Researcher: Which surface of the target does the binder cover? The target is an OmpA-like domain-containing protein from Oscillatoriophycideae, and the binder is a nanobody, numbered sequentially along its chain.

Target sequence: MEQIENYAQGKKGYIVQIIGHTDGEQNNRFQVSNLDDRLEKVIGNDNINNLTPASNVDLGLMRALAVVKELEKNPRLKQLGLKFRAYSAAQLYLPSGEYARVECYPDQTRRRIEIRFSPPAEKQ

Starting nanobody: EVQLVESGGGLVQAGGSLRLSCVASGIIDDNSAFAWYRQPPGNERDWVATIIAELILYADSVKGRFTVSRDNAKNTLYLQMNSLEPEDTATYYCWDIFDGIWGQGTLVTVSS

Computed backbone of the complex, before any changes:
């Protein structure tokens, strides 16, 4: 395992993309997402546990956002000029990078966070 | 529902070492995101360390003295604490970032 500060050397202003992946397990079909109402508040200081996902897209984003909020607690990473951004890949990709088949069962090997360091303004 | 149980706390003299464990009912592996926090007596919880996928972060106050590791076969997260100081006295908690679940805590007391 490697300390993120070692990766950050020489990367002032880089965007650190935090990408949440899910398996194909379906969420509760009757659950209603509240992300449209609450997502921007969580970027501020609202508790991420107040979000209710209704899809694997929602869940992937919530996982990535939880990681972003945890990383933002480190003032040393702020001094290095890193910016953290949360993204969802949902259930679309296997760890190999291949497209996942349409399968609706739990698979914890697919539940992961992918971290990418990107130069600013080139990865929008 | 994931449950987390910390253990390994105790009384130790300054300069000593302890290894804390956090056992999860769910899966701890390379795809997991966990953190260690500590709460000194009468104070708020302080961040200690974070392990996300293959990356780790340490608070400045513990860097070089504390090491996070995990054993995927045992579903266990570890905190190795070396060169302990009285200021490290606290209840130590593990925290599941994805599910927002705290463990019960394990008390570490470092005597001078």
């Amino acid at each position: 395992m490697e300390q993120i500060e070692n990766y950050a050397q020489g990367k002032k202003g880089y965007i650190v993309q935090i990408i949440g992946h899910t398996d194909g397990e379906q969420n509760n079909r009757f659950q209603v997402s509240n992300l449209d109402d609450r997502l921007e508040k969580v970027i501020g200081n609202d508790n991420i546990n107040n979000l209710t996902p209704a899809s694997n897209v929602d869940l992937g984003l919530m996982r990535a956002l939880a990681v972003v909020k945890e990383l933002e607690k480190n003032p040393r990473l702020k001094q290095l000029g890193l910016k953290f951004r949360a993204y969802s890949a949902a259930q679309l990709y296997l760890p190999s990078g291949e497209y996942a088949r349409v399968e609706c069962y739990p698979d914890q090997t697919r539940r992961r966070i992918e971290i990418r360091f990107s130069p600013p303004a080139e990865k929008q | 529902e994931v449950q987390l149980v910390e253990s390994g706390g105790g009384l130790v003299q300054a300069g000593g070492s302890l290894r804390l464990s956090c056992v999860a009912s769910g899966i701890i592996d390379d795809n997991s995101a966990f953190a260690w926090y500590r709460q000194p007596p009468g104070n708020e919880r302080d961040w200690v360390a974070t392990i996300i996928a293959e990356l780790i972060l340490y608070a400045d106050s513990v860097k070089g003295r504390f090491t996070v590791s995990r054993d995927n076969a045992k579903n266990t997260l570890y905190l190795q604490m070396n060169s302990l100081e009285p200021e490290d006295t606290a209840t130590y908690y593990c925290w599941d970032i994805f599910d927002g679940i705290w463990g019960q805590g394990t008390l570490v007391t470092v005597s001078s």

Modeller: It covers the target's N-terminal segment, a helix face bearing Val67, Glu70 and Leu71, and a strand bearing Ile113 and Ile115. All structures and binding outcomes here are computed, and none is backed by experiment.

Researcher: What happens with Leu55Glu and Tyr58Asp, both in CDR2? Leu55 rests against the target's Ile4 and Ile115, and Tyr58 against its Gln3.

Modeller: The pair is predicted to weaken binding greatly, leaving no reliable pose. Burying a carboxylate between isoleucines is probably costly, though either mutation could be responsible.

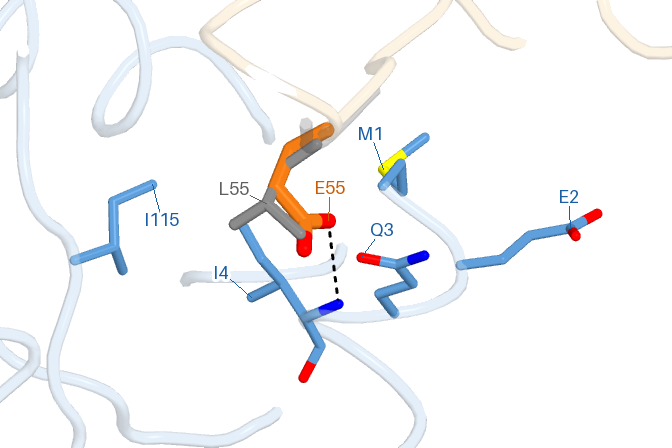
Leu55Glu near target Ile4 and Ile115, with the old side chain gray, the new one orange and target residues blue. The close-ups each come from a single predicted structure, whose polar contacts are dashed; the discussion ignores those that don't recur across predictions.

Researcher: And Leu55Pro with Leu57Phe? Both leucines touch target Ile4; Leu55 also reaches Ile115, and Leu57 reaches Leu77.

Modeller: Predicted binding weakens sharply, and the placement is uncertain. Proline may distort CDR2, or phenylalanine may crowd its site.

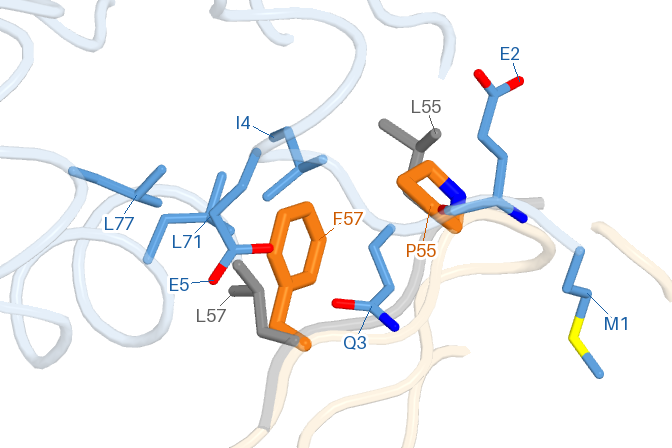
Leu55Pro and Leu57Phe laid onto the earlier pose, near target Ile4, Leu71 and Leu77.

Researcher: What about Ile56His? This CDR2 isoleucine touches the target's Met1 and Gln3, and pairs backbone to backbone with Glu2 and Ile4.

Modeller: Alone, it is predicted to weaken binding severely, with no dependable pose. Isoleucine's branched side chain favors an extended backbone, so histidine may support that pairing poorly.

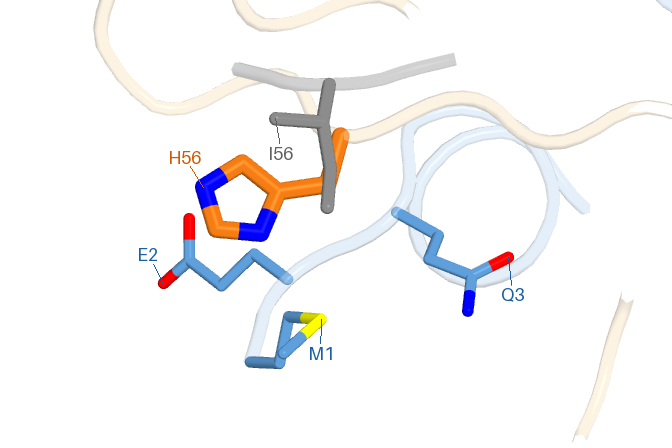
Ile56His beside target Met1, Glu2 and Gln3.

Researcher: Ile52, also in CDR2, lies against target Val67 and Leu71. How does Ile52Glu fare?

Modeller: Binding is expected to weaken drastically, and the mutant finds no convincing position. That nonpolar patch probably cannot compensate for stripping water from a charge.

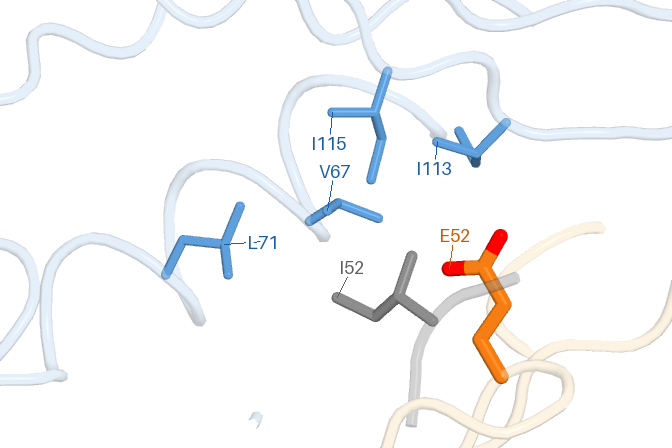
Ile52Glu facing target Val67, Leu71, Ile113 and Ile115.

Researcher: And Thr50Ser with Ile51Asp in CDR2? Thr50 touches target Glu70, and Ile51 touches Met1.

Modeller: Together they are predicted to weaken binding, and the pose is unreliable. Both remove nonpolar surface, which may explain it.

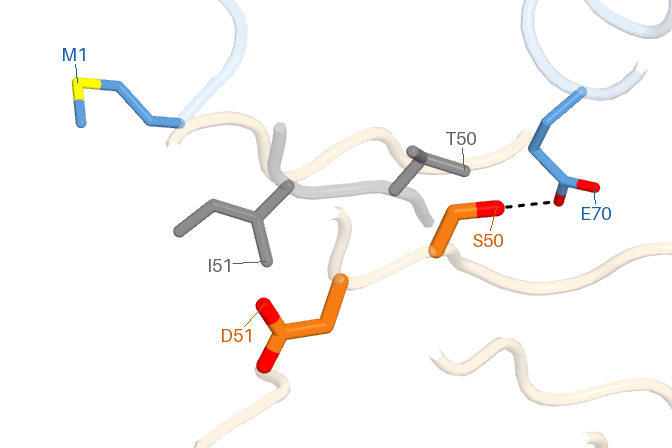
Thr50Ser and Ile51Asp near target Glu70 and Met1.

Researcher: Suppose Ile52Tyr and Leu57Phe replace the side chains touching target Val67 and Leu71, and Ile4 and Leu77, respectively?

Modeller: The model predicts much weaker binding and no settled pose. The rings may overfill the space beside the helix, but their effects cannot be separated.

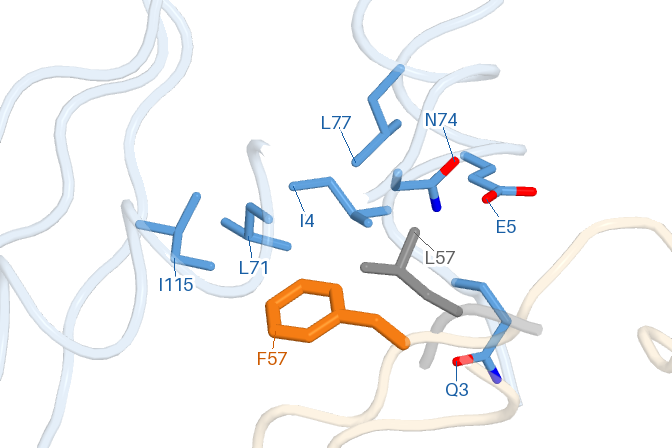
Leu57Phe among target Ile4, Leu71, Asn74 and Leu77.

Researcher: In CDR1, Asn31 touches the target's Arg111 and Arg112. What does Asn31Thr do?

Modeller: Predicted binding is essentially unchanged. Thr31 keeps Arg112, loses Arg111 and forms a backbone hydrogen bond with Ile113, perhaps an even trade. The starting design remains the best design so far.

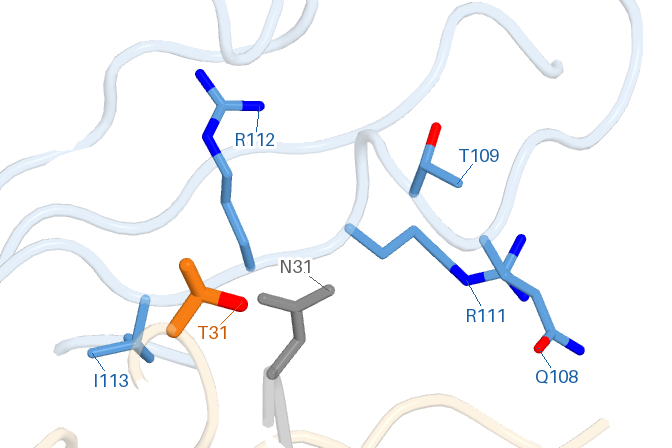
Asn31Thr beside target Arg111, Arg112 and Ile113.

Researcher: How about Ala35Tyr with Ile56Tyr? Ala35 in CDR1 only grazes target Glu70, while Ile56 pairs with the target's N-terminal segment.

Modeller: This mutant is predicted to weaken binding substantially and cannot be placed reliably. Losing Ile56 may suffice, as with histidine, though Tyr35 could also crowd the interface.

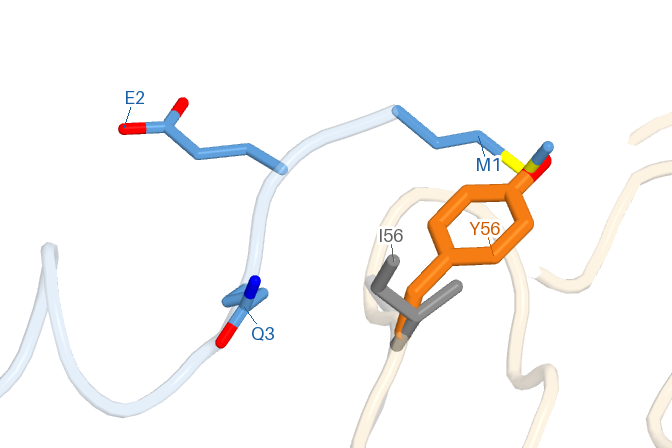
Ile56Tyr laid onto the earlier pose, beside target Met1, Glu2 and Gln3.

Researcher: And Tyr58Asn with Gly100Gln? Tyr58 leans on target Gln3, and Gly100 in CDR3 just brushes Asn49.

Modeller: These are predicted to strengthen binding, and both carry forward into the best design so far. Asn58 hydrogen-bonds to Gln3, Gln100 reaches target Ile48 and Asn49, and the binder's Trp95 gains a hydrogen bond to Glu70. Amides plausibly suit these partly polar surroundings, but neither mutation can take sole credit.

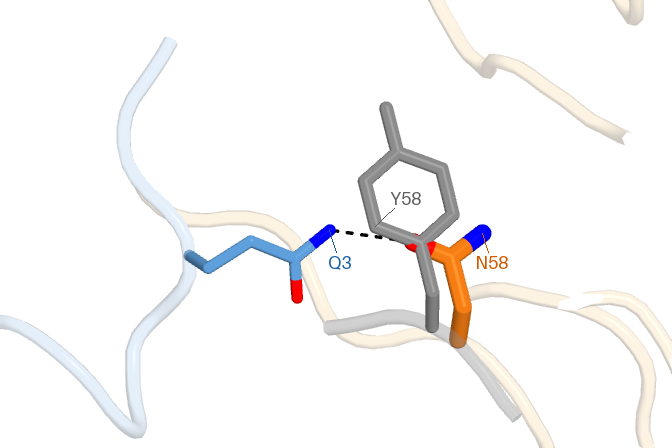
Tyr58Asn beside target Gln3.

Researcher: What of Ile51Thr with Phe98Tyr? Ile51 touches target Met1, and Phe98 in CDR3 touches Arg63 and Ile113.

Modeller: Predicted binding stays about level, so neither is kept. Thr51 retains Met1, and Tyr98 adds hydrogen bonds to the target backbone at His21 and Arg112. Losing the binder's Trp95 bond to Glu70 and Gln100 contact with Ile48 may offset that.

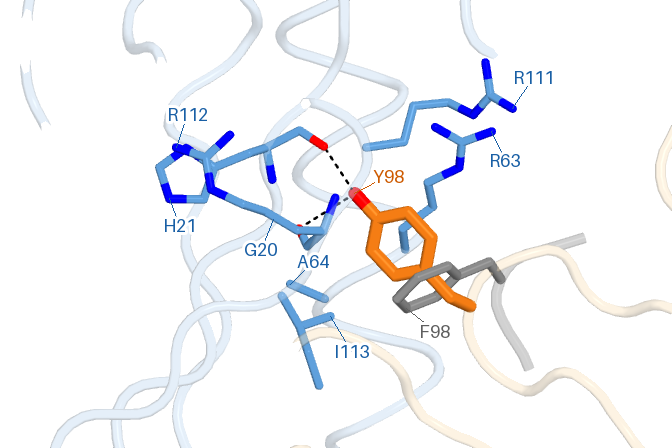
Phe98Tyr among target His21, Arg63, Arg112 and Ile113.

Researcher: Consider Ile52Gln with Ile56Pro. Ile52 covers target Val67 and Leu71, while Ile56 bonds to the backbone of Glu2 and Ile4.

Modeller: A large weakening is predicted, with no trustworthy pose. Proline lacks the backbone NH used in such pairing, and glutamine brings polarity to a greasy patch; either could be enough.

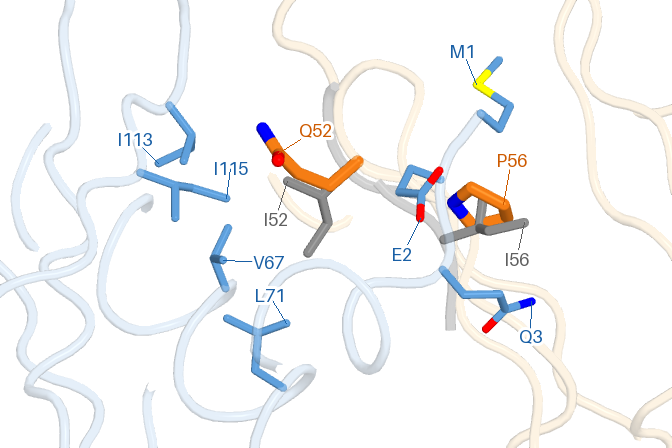
Ile56Pro and Ile52Gln laid onto the earlier pose, near target Met1, Glu2, Val67 and Leu71.

Researcher: In the best design so far, Leu57 touches target Ile4, Leu71, Asn74 and Leu77. What does Leu57Tyr do?

Modeller: It is predicted to weaken binding. Tyr57 hydrogen-bonds to the Glu70 backbone and touches Glu2, but leaves Ile4 and Leu77. The binder's Glu54 loses its backbone bond to Glu2, and its Ile51 and Ile56 lose Met1, suggesting that the ring displaces the target's N-terminus in this setting.

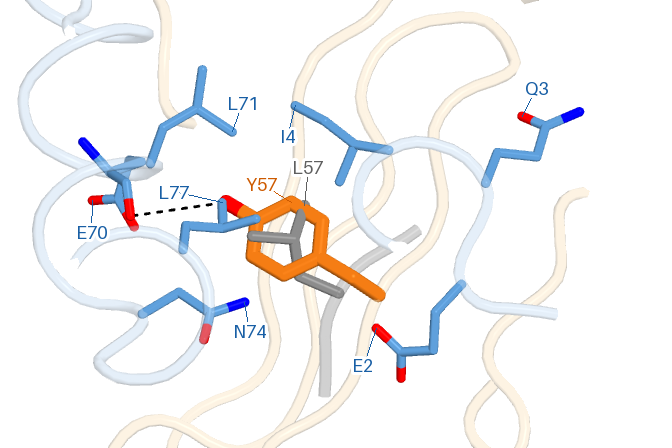
Leu57Tyr among target Glu2, Ile4, Glu70, Leu71 and Asn74.

Researcher: And Ile52Phe with Phe98Trp? Ile52 meets target Val67 and Leu71, and Phe98 meets Arg63 and Ile113.

Modeller: Computed binding weakens markedly. Phe52 keeps Leu71 but trades Val67 for Ile4 and Ile115, while Trp98 adds Arg112. I suspect a poor fit at 52, where every replacement accompanies a large predicted loss, but tryptophan may contribute.

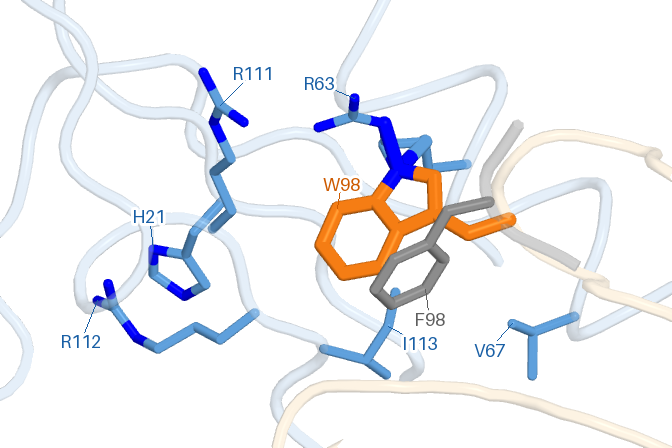
Phe98Trp near target Arg63, Val67, Arg112 and Ile113.

Researcher: What about Asn31Asp with Ile56Val? Asn31 now touches target Arg112, and Ile56 holds Met1 and Gln3 alongside its backbone bonds.

Modeller: The prediction is for weaker binding. Both new residues keep the same partners, backbone bonds included, so the contacts do not explain it.

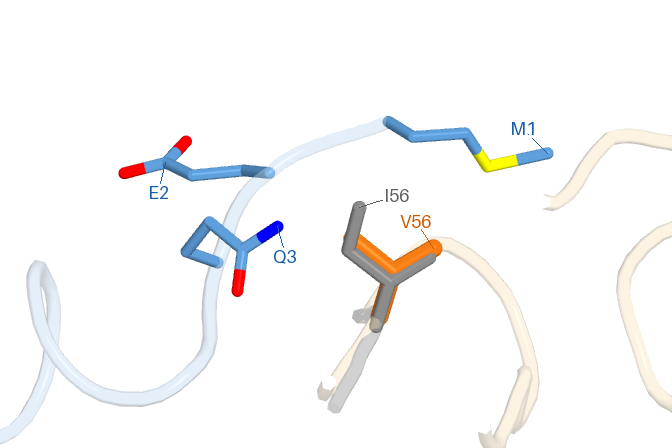
Ile56Val beside target Met1, Glu2 and Gln3.

Researcher: How do Ala53Arg and Leu55Tyr fare in CDR2? Ala53 has no lasting target contact, and Leu55 now touches only Ile4.

Modeller: They are predicted to strengthen binding, and both join the best design so far. Arg53 hydrogen-bonds to the target's Ile113 backbone, while Tyr55 spreads across Ile4, Tyr7 and Ile115. The longer side chains probably engage underused surface, though their individual shares are unknown.

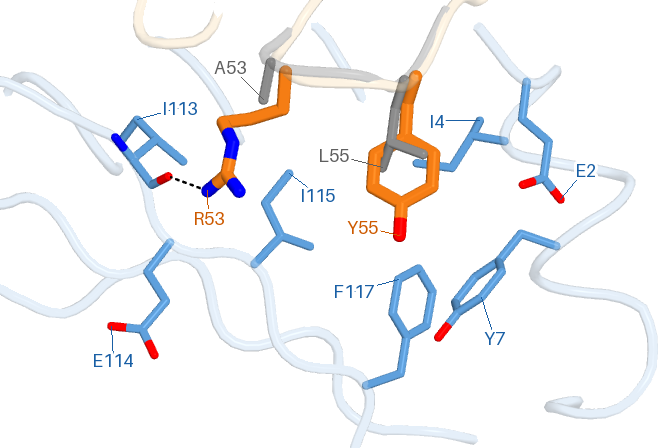
Leu55Tyr and Ala53Arg near target Ile4, Tyr7, Ile113 and Ile115.

Researcher: And Phe98Leu, at the position touching target Arg63 and Ile113?

Modeller: It makes little difference to predicted binding and is not kept. Leu98 retains both partners, and the binder's Asp99 gains a salt bridge to Arg63. A ring seems unnecessary here.

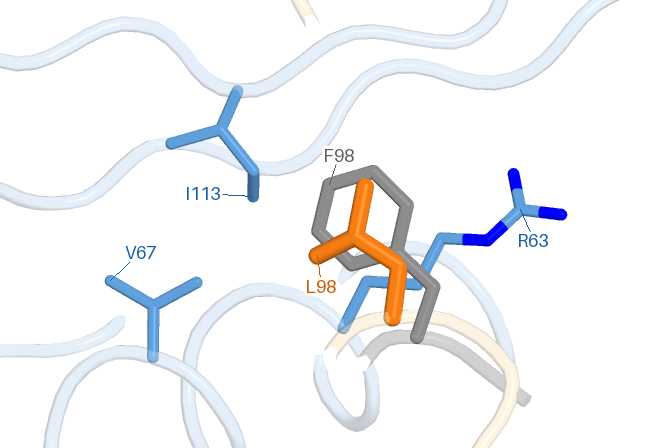
Phe98Leu near target Arg63, Val67 and Ile113.

Researcher: What happens with Ala35Asn and Ile51Arg? Ala35 scarcely reaches target Glu70, and Ile51 touches Met1.

Modeller: Binding is expected to weaken. Arg51 keeps Met1 and Asn35 hydrogen-bonds to Glu70, but the binder's framework Tyr37 loses its hydrogen bonds to Glu70 and Lys73. Asn35 may compete with a more useful partner, although Arg51 could share the blame.

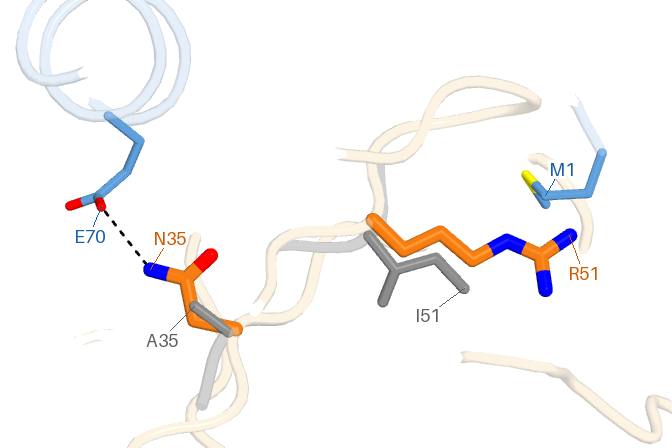
Ile51Arg and Ala35Asn near target Met1 and Glu70.

Researcher: What does Leu57Tyr do with Arg53 and Tyr55 present? Leu57 here touches target Ile4, Leu71 and Asn74.

Modeller: Now it is predicted to strengthen binding, and it is kept. Tyr57 retains those partners and hydrogen-bonds to the backbone of Glu70 and Leu71. The binder's Asn58 loses its Gln3 bond, but the N-terminal backbone pairing survives. Arg53 and Tyr55 may steady CDR2 enough to accommodate the ring.

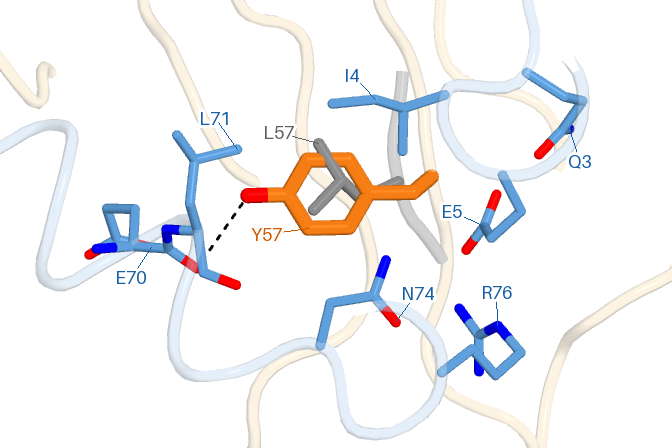
Leu57Tyr among target Ile4, Glu70, Leu71 and Asn74.

Researcher: Which design comes out best overall?

Modeller: That one, carrying Ala53Arg, Leu55Tyr, Leu57Tyr, Tyr58Asn and Gly100Gln. Its modelled interface is confident, and it is predicted to bind far more strongly than the start.

Final nanobody: EVQLVESGGGLVQAGGSLRLSCVASGIIDDNSAFAWYRQPPGNERDWVATIIREYIYNADSVKGRFTVSRDNAKNTLYLQMNSLEPEDTATYYCWDIFDQIWGQGTLVTVSS

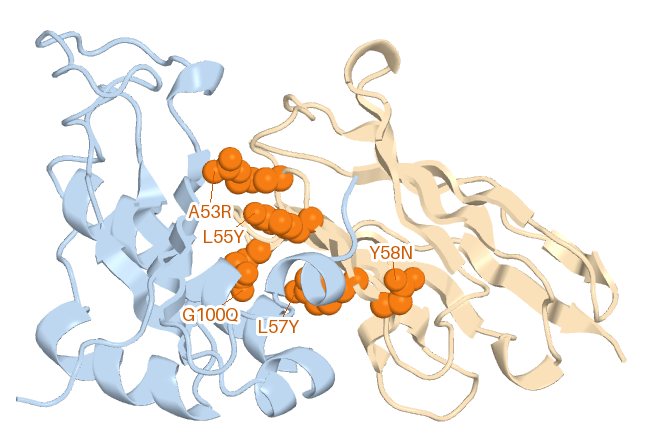
The final complex, with the target pale blue, the binder pale orange and the side chains that differ from the start as orange spheres.

Researcher: So what does this target want from a binder?

Modeller: The predictions favor a CDR2 that pairs with the target's N-terminal backbone through Glu54 and Ile56, while Ile52 covers Val67 and Leu71. Around that core they favor Arg53 reaching the Ile113 backbone together with Tyr55 on the Ile4, Tyr7 and Ile115 patch, and Tyr57 once those are present. Asn58 and Gln100 are favored as a pair, and the binder's Tyr37 and Trp95 supply hydrogen bonds to target Glu70.

Binder position 31 tolerates threonine, and 98 accepts phenylalanine or leucine. The predictions argue against replacing either Ile52 or Ile56, putting acids against nonpolar patches, introducing proline into CDR2, and gaining a hydrogen bond at the expense of established ones.